The starting design was a 67-residue minibinder that laid its second and third helices against an L,D-TPase catalytic domain-containing protein from Gammaproteobacteria.

Target sequence: MVDKSDRKLLLLRAGEVLRSYKVSLGLRPEGHKQFEGDFRTPEGAYRLTRRNPNSEYFLSIQVDYPNDNDIARARRQGLKPGGAIMIHGQPNTPRKPRDYYTNVDWTEGCIAVSNSDMVEIWLMTPPDTPIEIQP

Starting binder sequence: MKVSEFKALIARMVEARDLTPDQKDRLREAMDAVLRAEFGDEDELTDDQIAEYLAEFEENTELVKLN

Modelled complex:
């Protein structure tokens, strides 16, 4: 579960918190993502899908945004819903001091964690793990 | 020991563990990523670095077993 307001990602098993991680969000962290390029992080129920062990951001796991509701809402507005929302580590070639990437929201809508936390998330989440992203 | 040789050792250790194929994939991929973040394949690891990464391997094995 991701708690956007607290900037936390919680790994849960049977309702019990196993781990808690600090996250960075999109540059516009408030509100549910509405369209491609709005820099917002999605809110709602999704699943973790495609895993990339050779990411430019260390390791990445795709969130299955957009769902059917996201697509329909964007279409009603004549907009593209966007995609490629991931949980990932930090840039392999950082342009800023490392503490920048842990202390500010810097993504275009993805959910970023430290590389050490990403290893734990990678190991502890099998394919098709459900994810809830809350305000 | 070269990082490439250490990665091959880790792959053999992963394969020997009583894990599901998916758990083995996740464990191997995590260790490769950790090493790739620090080293090129032709870099040499010291005995202290080898011990450090073997300890991390054991910790990661326990984490992957959770699911």
């Amino acid at each position: 579960m991701v708690d956007k307001s607290d900037r936390k990602l919680l790994l849960l098993r049977a309702g019990e918190v196993l781990r808690s991680y600090k996250v960075s969000l999109g540059l516009r962290p408030e509100g549910h993502k509405q369209f491609e390029g709005d820099f917002r992080t999605p809110e709602g129920a999704y699943r973790l899908t495609r895993r990339n062990p050779n990411s430019e951001y260390f390791l990445s796991i795709q969130v299955d945004y957009p769902n059917d509701n996201d697509i329909a809402r964007a279409r009603r507005q004549g907009l593209k819903p966007g995609g490629a929302i991931m949980i990932h580590g930090q840039p392999n070639t950082p342009r800023k001091p490392r503490d920048y990437y842990t202390n500010v929201d810097w993504t275009e809508g993805c959910i970023a964690v430290s590389n050490s936390d990403m290893v734990e998330i990678w190991l502890m989440t099998p394919p098709d793990t459900p994810i809830e992203i809350q305000p | 020991m070269k990082v490439s040789e250490f990665k091959a050792l880790i792959a053999r250790m992963v394969e020997a563990r009583d894990l599901t194929p998916d758990q083995k994939d996740r464990l191997r991929e995590a260790m490769d990523a950790v090493l790739r973040a620090e080293f090129g394949d032709e870099d040499e690891l010291t005995d202290d670095q080898i011990a450090e990464y073997l300890a991390e391997f054991e910790e990661n094995t326990e984490l992957v077993k959770l699911n």

All structures here were computed, and each effect on binding was judged from a prediction of the interface, with nothing measured.

The site centred on a target helix carrying W122, L123 and M124. Binder residues A30, N60, L63 and V64 gathered around L123. Along binder helix 2, D22 rested on the target's P127, R26 lay between its R51, W122 and P126, and E29 leaned on its P53 and W122. Further along, A33 and A37 covered the target's F58, while R36 hydrogen-bonded to the loop at P53 and N54. At the binder's C-terminus, L66 and N67 added hydrogen bonds to the target's R13 and M124, respectively. Each trial was built on and compared with the reference, meaning the best design up to that point.

Trial 1 combined R26->K, E29->L and A33->M, and the modelled interface deteriorated sharply. The variant could not be placed reliably, so there were no new contacts to read. All three original residues had faced the target. Methionine may have been too bulky where alanine had fitted against the target's F58 and L59, but the changes could not be judged separately.

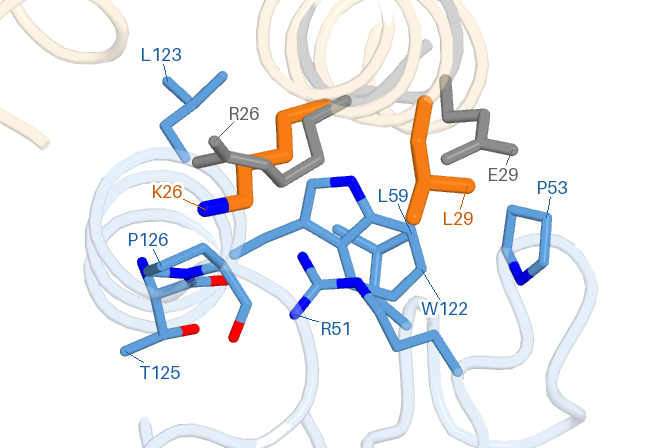
R26->K and E29->L, overlaid on the earlier pose near target R51, P53 and W122, with old side chains gray, new ones orange and target residues blue. These views use one predicted model apiece and draw its polar contacts as dashes; only those that persist from model to model count as bonds in the text.

Trial 2 made R26->Q alone, which was expected to hurt binding badly. Glutamine removed a positive charge from beside the target's R51 and traded a hydrogen bond to the L123 backbone for bonds to the backbone of W122 and T125. Locally that looked reasonable, but binder D22 came off P127, and binder N67 lost its bond to the M124 backbone. Those losses elsewhere may have outweighed any relief of repulsion.

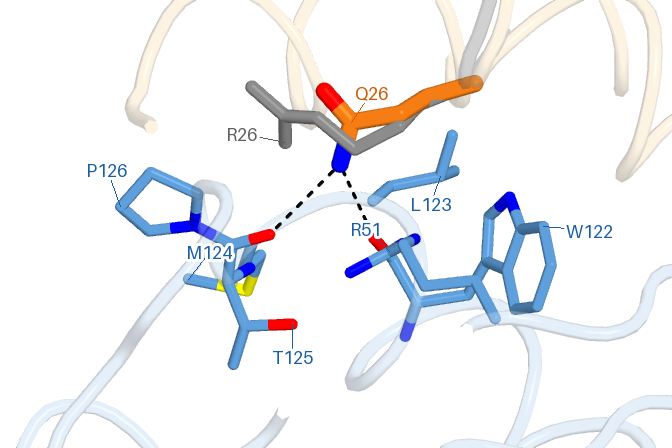
R26->Q beside target R51, W122, L123 and T125.

With R26->T, R36->A and L63->I in trial 3, the modelled interface deteriorated severely. No dependable binding mode emerged. Alanine could not supply the side-chain hydrogen bonds that R36 had made to the target's P53 and N54, and threonine and isoleucine both put branching close to a helical backbone. Any of these could have contributed, and the starting design remained the reference.

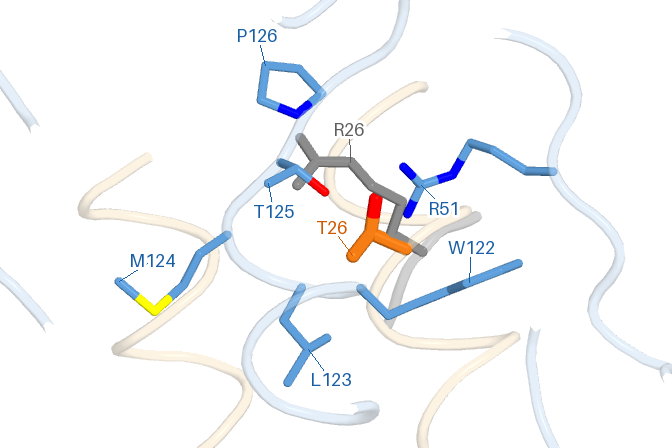
R26->T, overlaid on the earlier pose, with target R51, W122, L123 and P126.

Trial 4 introduced N60->Y in helix 3, and the modelled interface improved. Asparagine had touched only the target's L123, whereas tyrosine reached V119 as well. An aromatic ring offers a broad nonpolar face, which probably covered these neighbouring aliphatic side chains better than a small amide could. This variant became the reference.

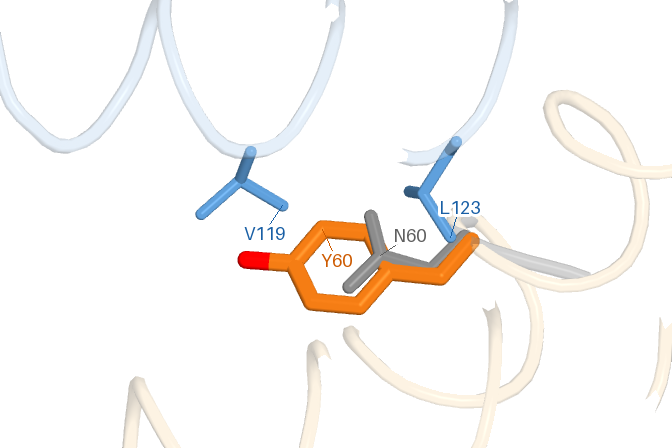
N60->Y against target V119 and L123.

E15->Q, in trial 5, was expected to hurt and was not kept. The position lay in binder helix 1, and neither side chain made lasting contact with the target. The change removed a negative charge, but the contacts did not explain the result.

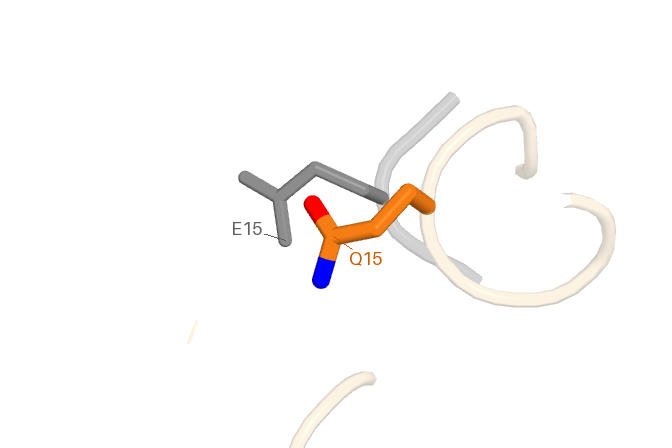
E15->Q on the binder, with no target residue near enough to draw.

Trial 6 brought together R26->Q, F39->H and E56->Q, a set expected to help. Q26 again packed against the target's R51 without a like charge and hydrogen-bonded to the backbone of W122 and T125. This time binder D22 stayed on P127, while binder N67 shifted its hydrogen bond from the backbone of M124 to that of L123 and settled against M124 and T125. Binder positions 39 and 56 had no consistent target contact before or after. Since glutamine alone had fared so poorly, its value apparently depended on Y60, H39, Q56 or some combination of them. All three changes entered the reference.

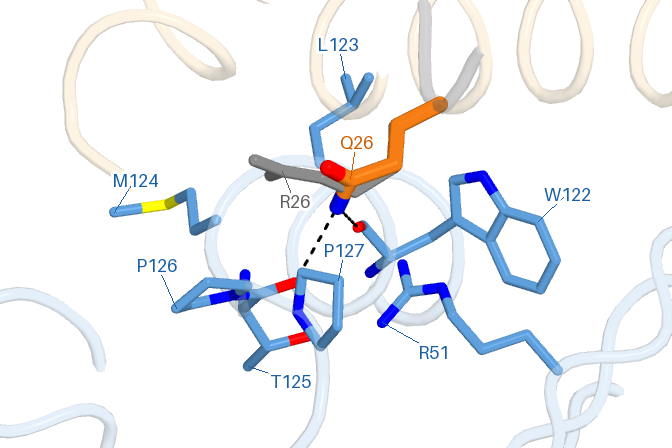
R26->Q among target R51, W122, T125 and P127.

In trial 7, K7->E, M13->K and E15->Q left the modelled interface essentially unchanged. All three lay in binder helix 1, and none engaged the target in either form. The penalty seen with E15->Q alone did not show here, for reasons the contacts did not reveal. The reference stayed as it was.

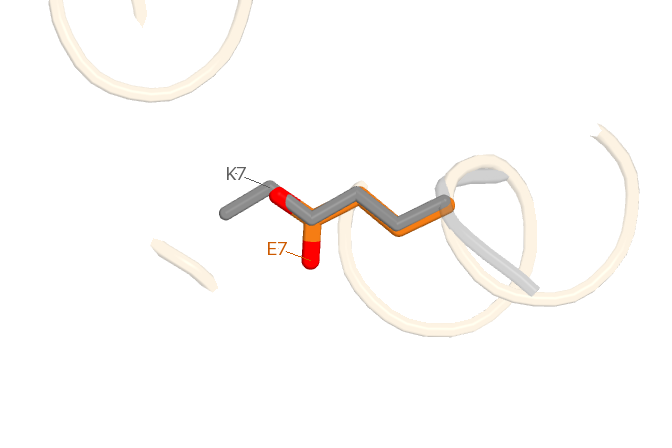
K7->E on the binder, with no target residue within drawing range.

The changes in trial 8 were M13->K, T20->S and D32->N, and the modelled interface improved. They sat in binder helix 1, the following loop and helix 2, respectively, and none held a contact with the target before or after. An indirect effect through overall charge or helix positioning was conceivable, but no single change could be credited. The three were carried forward together.

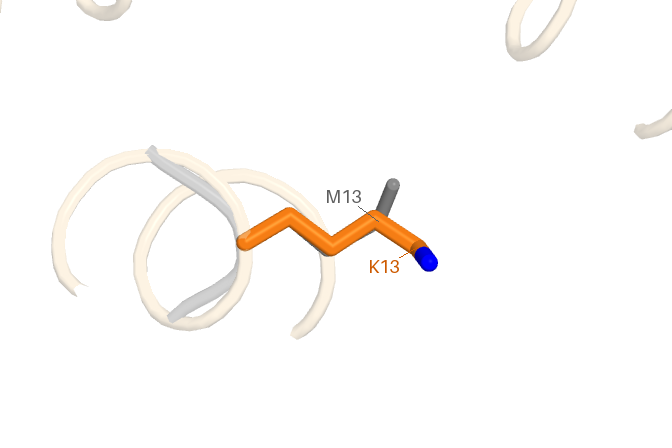
M13->K on the binder, with no target residue close enough to show.

Trial 9 tested Q26->L, A30->I and N67->W, which together were expected to hurt greatly. The prediction no longer settled on a trustworthy arrangement of the two chains. Q26 and N67 had both offered amides to the target backbone between W122 and T125, and A30 had sat against L123. Replacing them with more hydrophobic groups plausibly sacrificed hydrogen bonds and crowded the site at once.

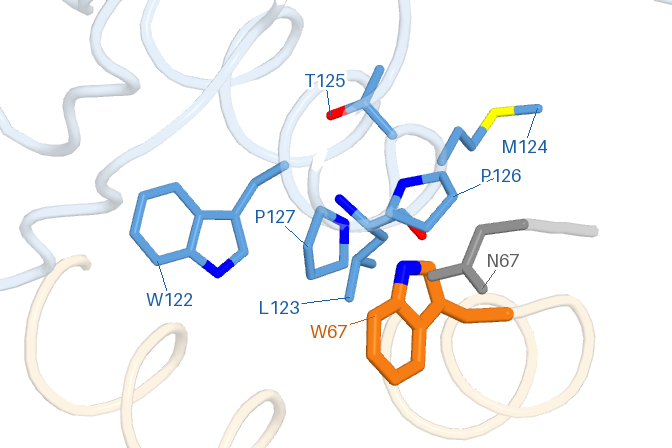
N67->W near target L123, M124, T125 and P126.

Trial 10 made the single change L27->I, and the modelled interface deteriorated. Both side chains only grazed the target's L123, yet contacts shifted elsewhere. Binder V34 gained the target's F58, while binder D22, A30 and L63 lost their packing on P127, L123 and E120, respectively. This suggested that the shape of residue 27 helped set how the helices were presented.

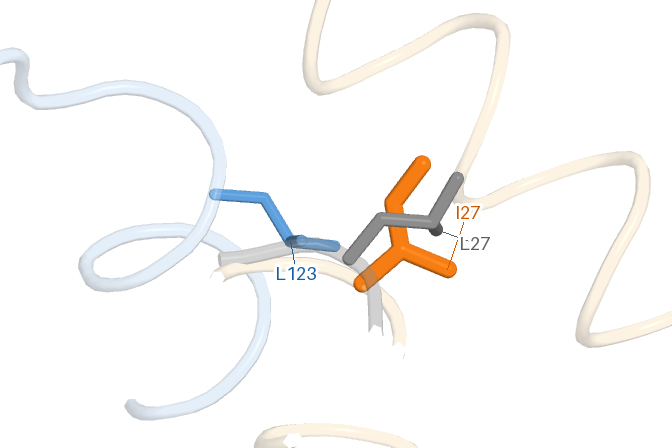
L27->I next to target L123.

Q26->A in trial 11 was expected to hurt. The binder's main-chain hydrogen bond to the target's W122 survived, but the side-chain bonds to the W122 and T125 backbone disappeared, along with the packing on R51. Binder N67 also slipped off T125. In this background, the glutamine side chain appeared to contribute more than simply avoiding a positive charge.

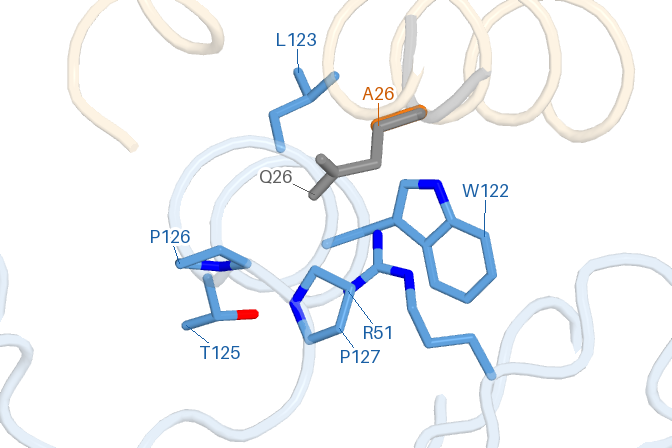
Q26->A with target R51, W122 and T125.

Trial 12 applied Q26->R, H39->Y and Y60->N, and the modelled interface deteriorated. Arginine again stood close to the target's R51, asparagine no longer reached V119, and binder residue 39 remained out of steady contact. Binder N67 returned to its old bond with the M124 backbone, giving up its L123 bond and its packing on M124 and T125. The result was consistent with Q26 and Y60 working well together, though it isolated neither.

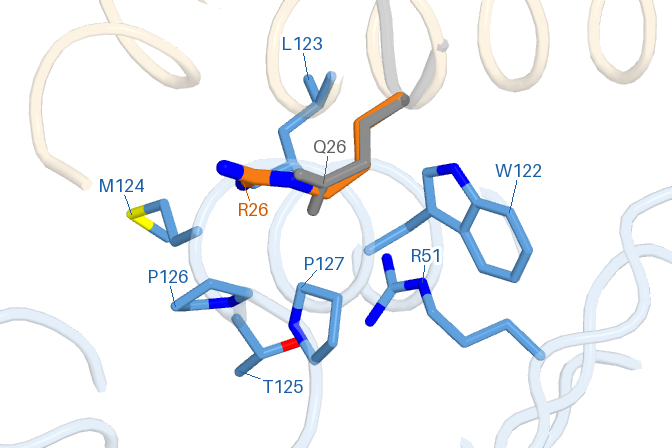
Q26->R beside target R51, W122, L123 and P126.

Together, E29->V, R36->E and L63->N in trial 13 were expected to hurt. Valine kept the packing on the target's P53 and W122, but E36 lost the hydrogen bonds to P53 and N54, and binder A37 left F58. N63 still touched the target's L123 and M124 and found a hydrogen bond to R19, but no longer packed on E120, which now had the binder's like-charged E59 nearby. The new bond seemingly could not repay the lost loop contacts and a more polar group on a nonpolar patch.

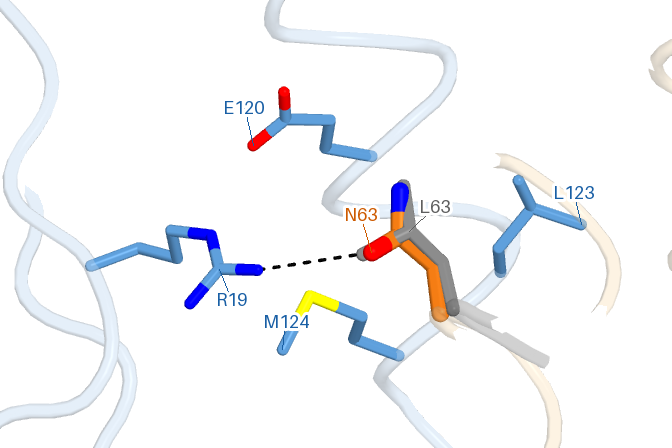
L63->N among target R19, E120, L123 and M124.

After A30->V in trial 14, the modelled interface deteriorated. Alanine had touched only the target's L123, whereas valine also met V119 and W122. The wider contact may have reflected crowding, with the branched side chain wedged between closely apposed helices. Valine is also less favourable than alanine within a helix.

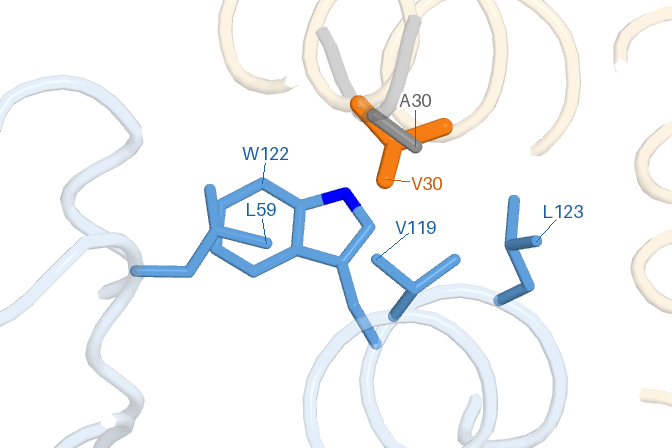
A30->V facing target L59, V119, W122 and L123.

Trial 15 combined Q26->N, R36->N and L63->M, and this was expected to hurt. One methylene shorter than glutamine, N26 lay against the target's W122 and kept its main-chain bond, but lost the R51 packing and the bonds to the W122 and T125 backbone. N36 fell out of contact with the target loop, and binder N67 left T125. Methionine preserved the contacts of L63, so insufficient reach at 26 and 36 was the likelier explanation.

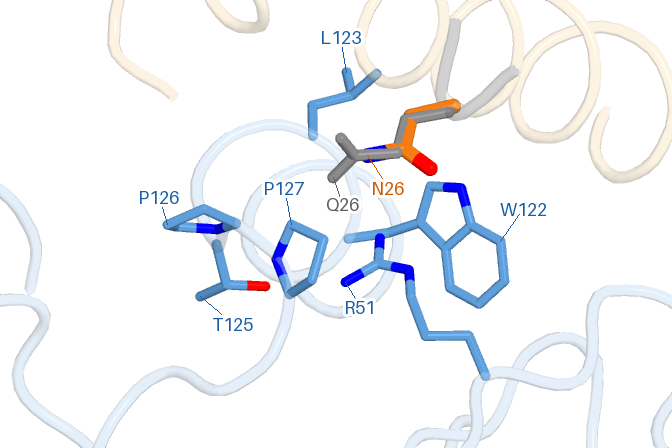
Q26->N near target R51, W122 and T125.

L66->Q, in trial 16, was expected to make no real difference and was not adopted. The hydrogen bond to the target's R13 came from the binder's main chain and persisted, and glutamine rested on M124 as leucine had. These contacts evidently did not require leucine.

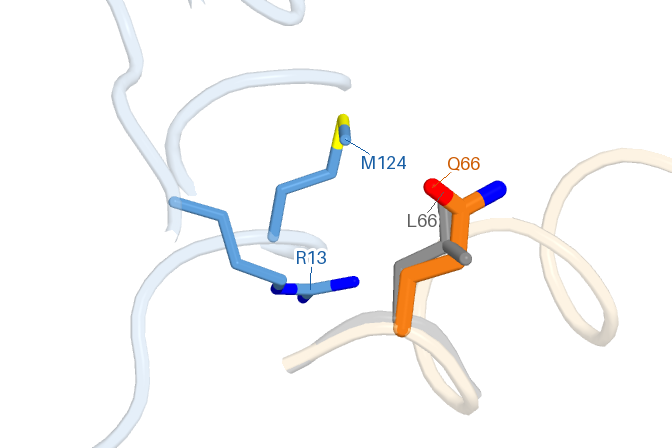
L66->Q alongside target R13 and M124.

The best design overall came from trial 8. It carried M13->K, T20->S, R26->Q, D32->N, F39->H, E56->Q and N60->Y, and its modelled interface was confidently predicted and greatly improved over the start.

Final binder sequence: MKVSEFKALIARKVEARDLSPDQKDQLREAMNAVLRAEHGDEDELTDDQIAEYLAQFEEYTELVKLN

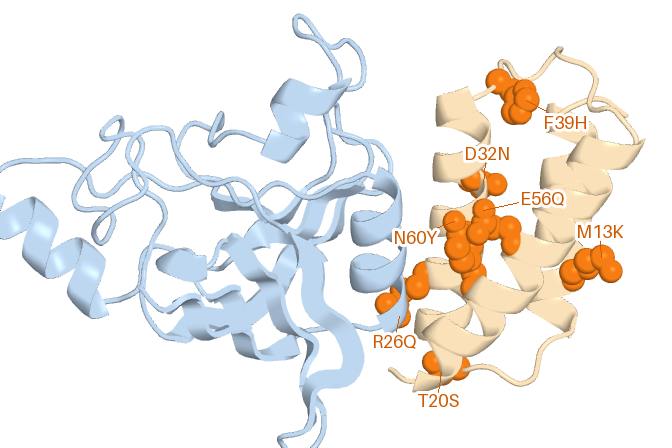
The final complex, with the target pale blue, the binder pale orange and side chains that differ from the start as orange spheres.

For this target, the predictions favoured nonpolar cover over its V119, L123 and M124. Tyrosine at binder position 60 was the only change shown to help on its own, and it worked alongside L63 and V64. In binder helix 2, they favoured alanine over valine at 30 and leucine over isoleucine at 27. The best design also kept A33 and A37 over the target's F58, although neither was tested alone.

Around that centre, the predictions favoured polar side chains long enough to reach the target backbone: glutamine at binder position 26, arginine at 36 and asparagine at 67. Support for the latter two came only from combined changes, and glutamine succeeded only in the company of Y60, H39 and Q56. Position 66 tolerated a polar replacement. The things to avoid were shortening the hydrogen-bonding side chains, adding branched bulk where the helices approached closely, and assuming that a position without target contacts could be changed with no effect on predicted binding.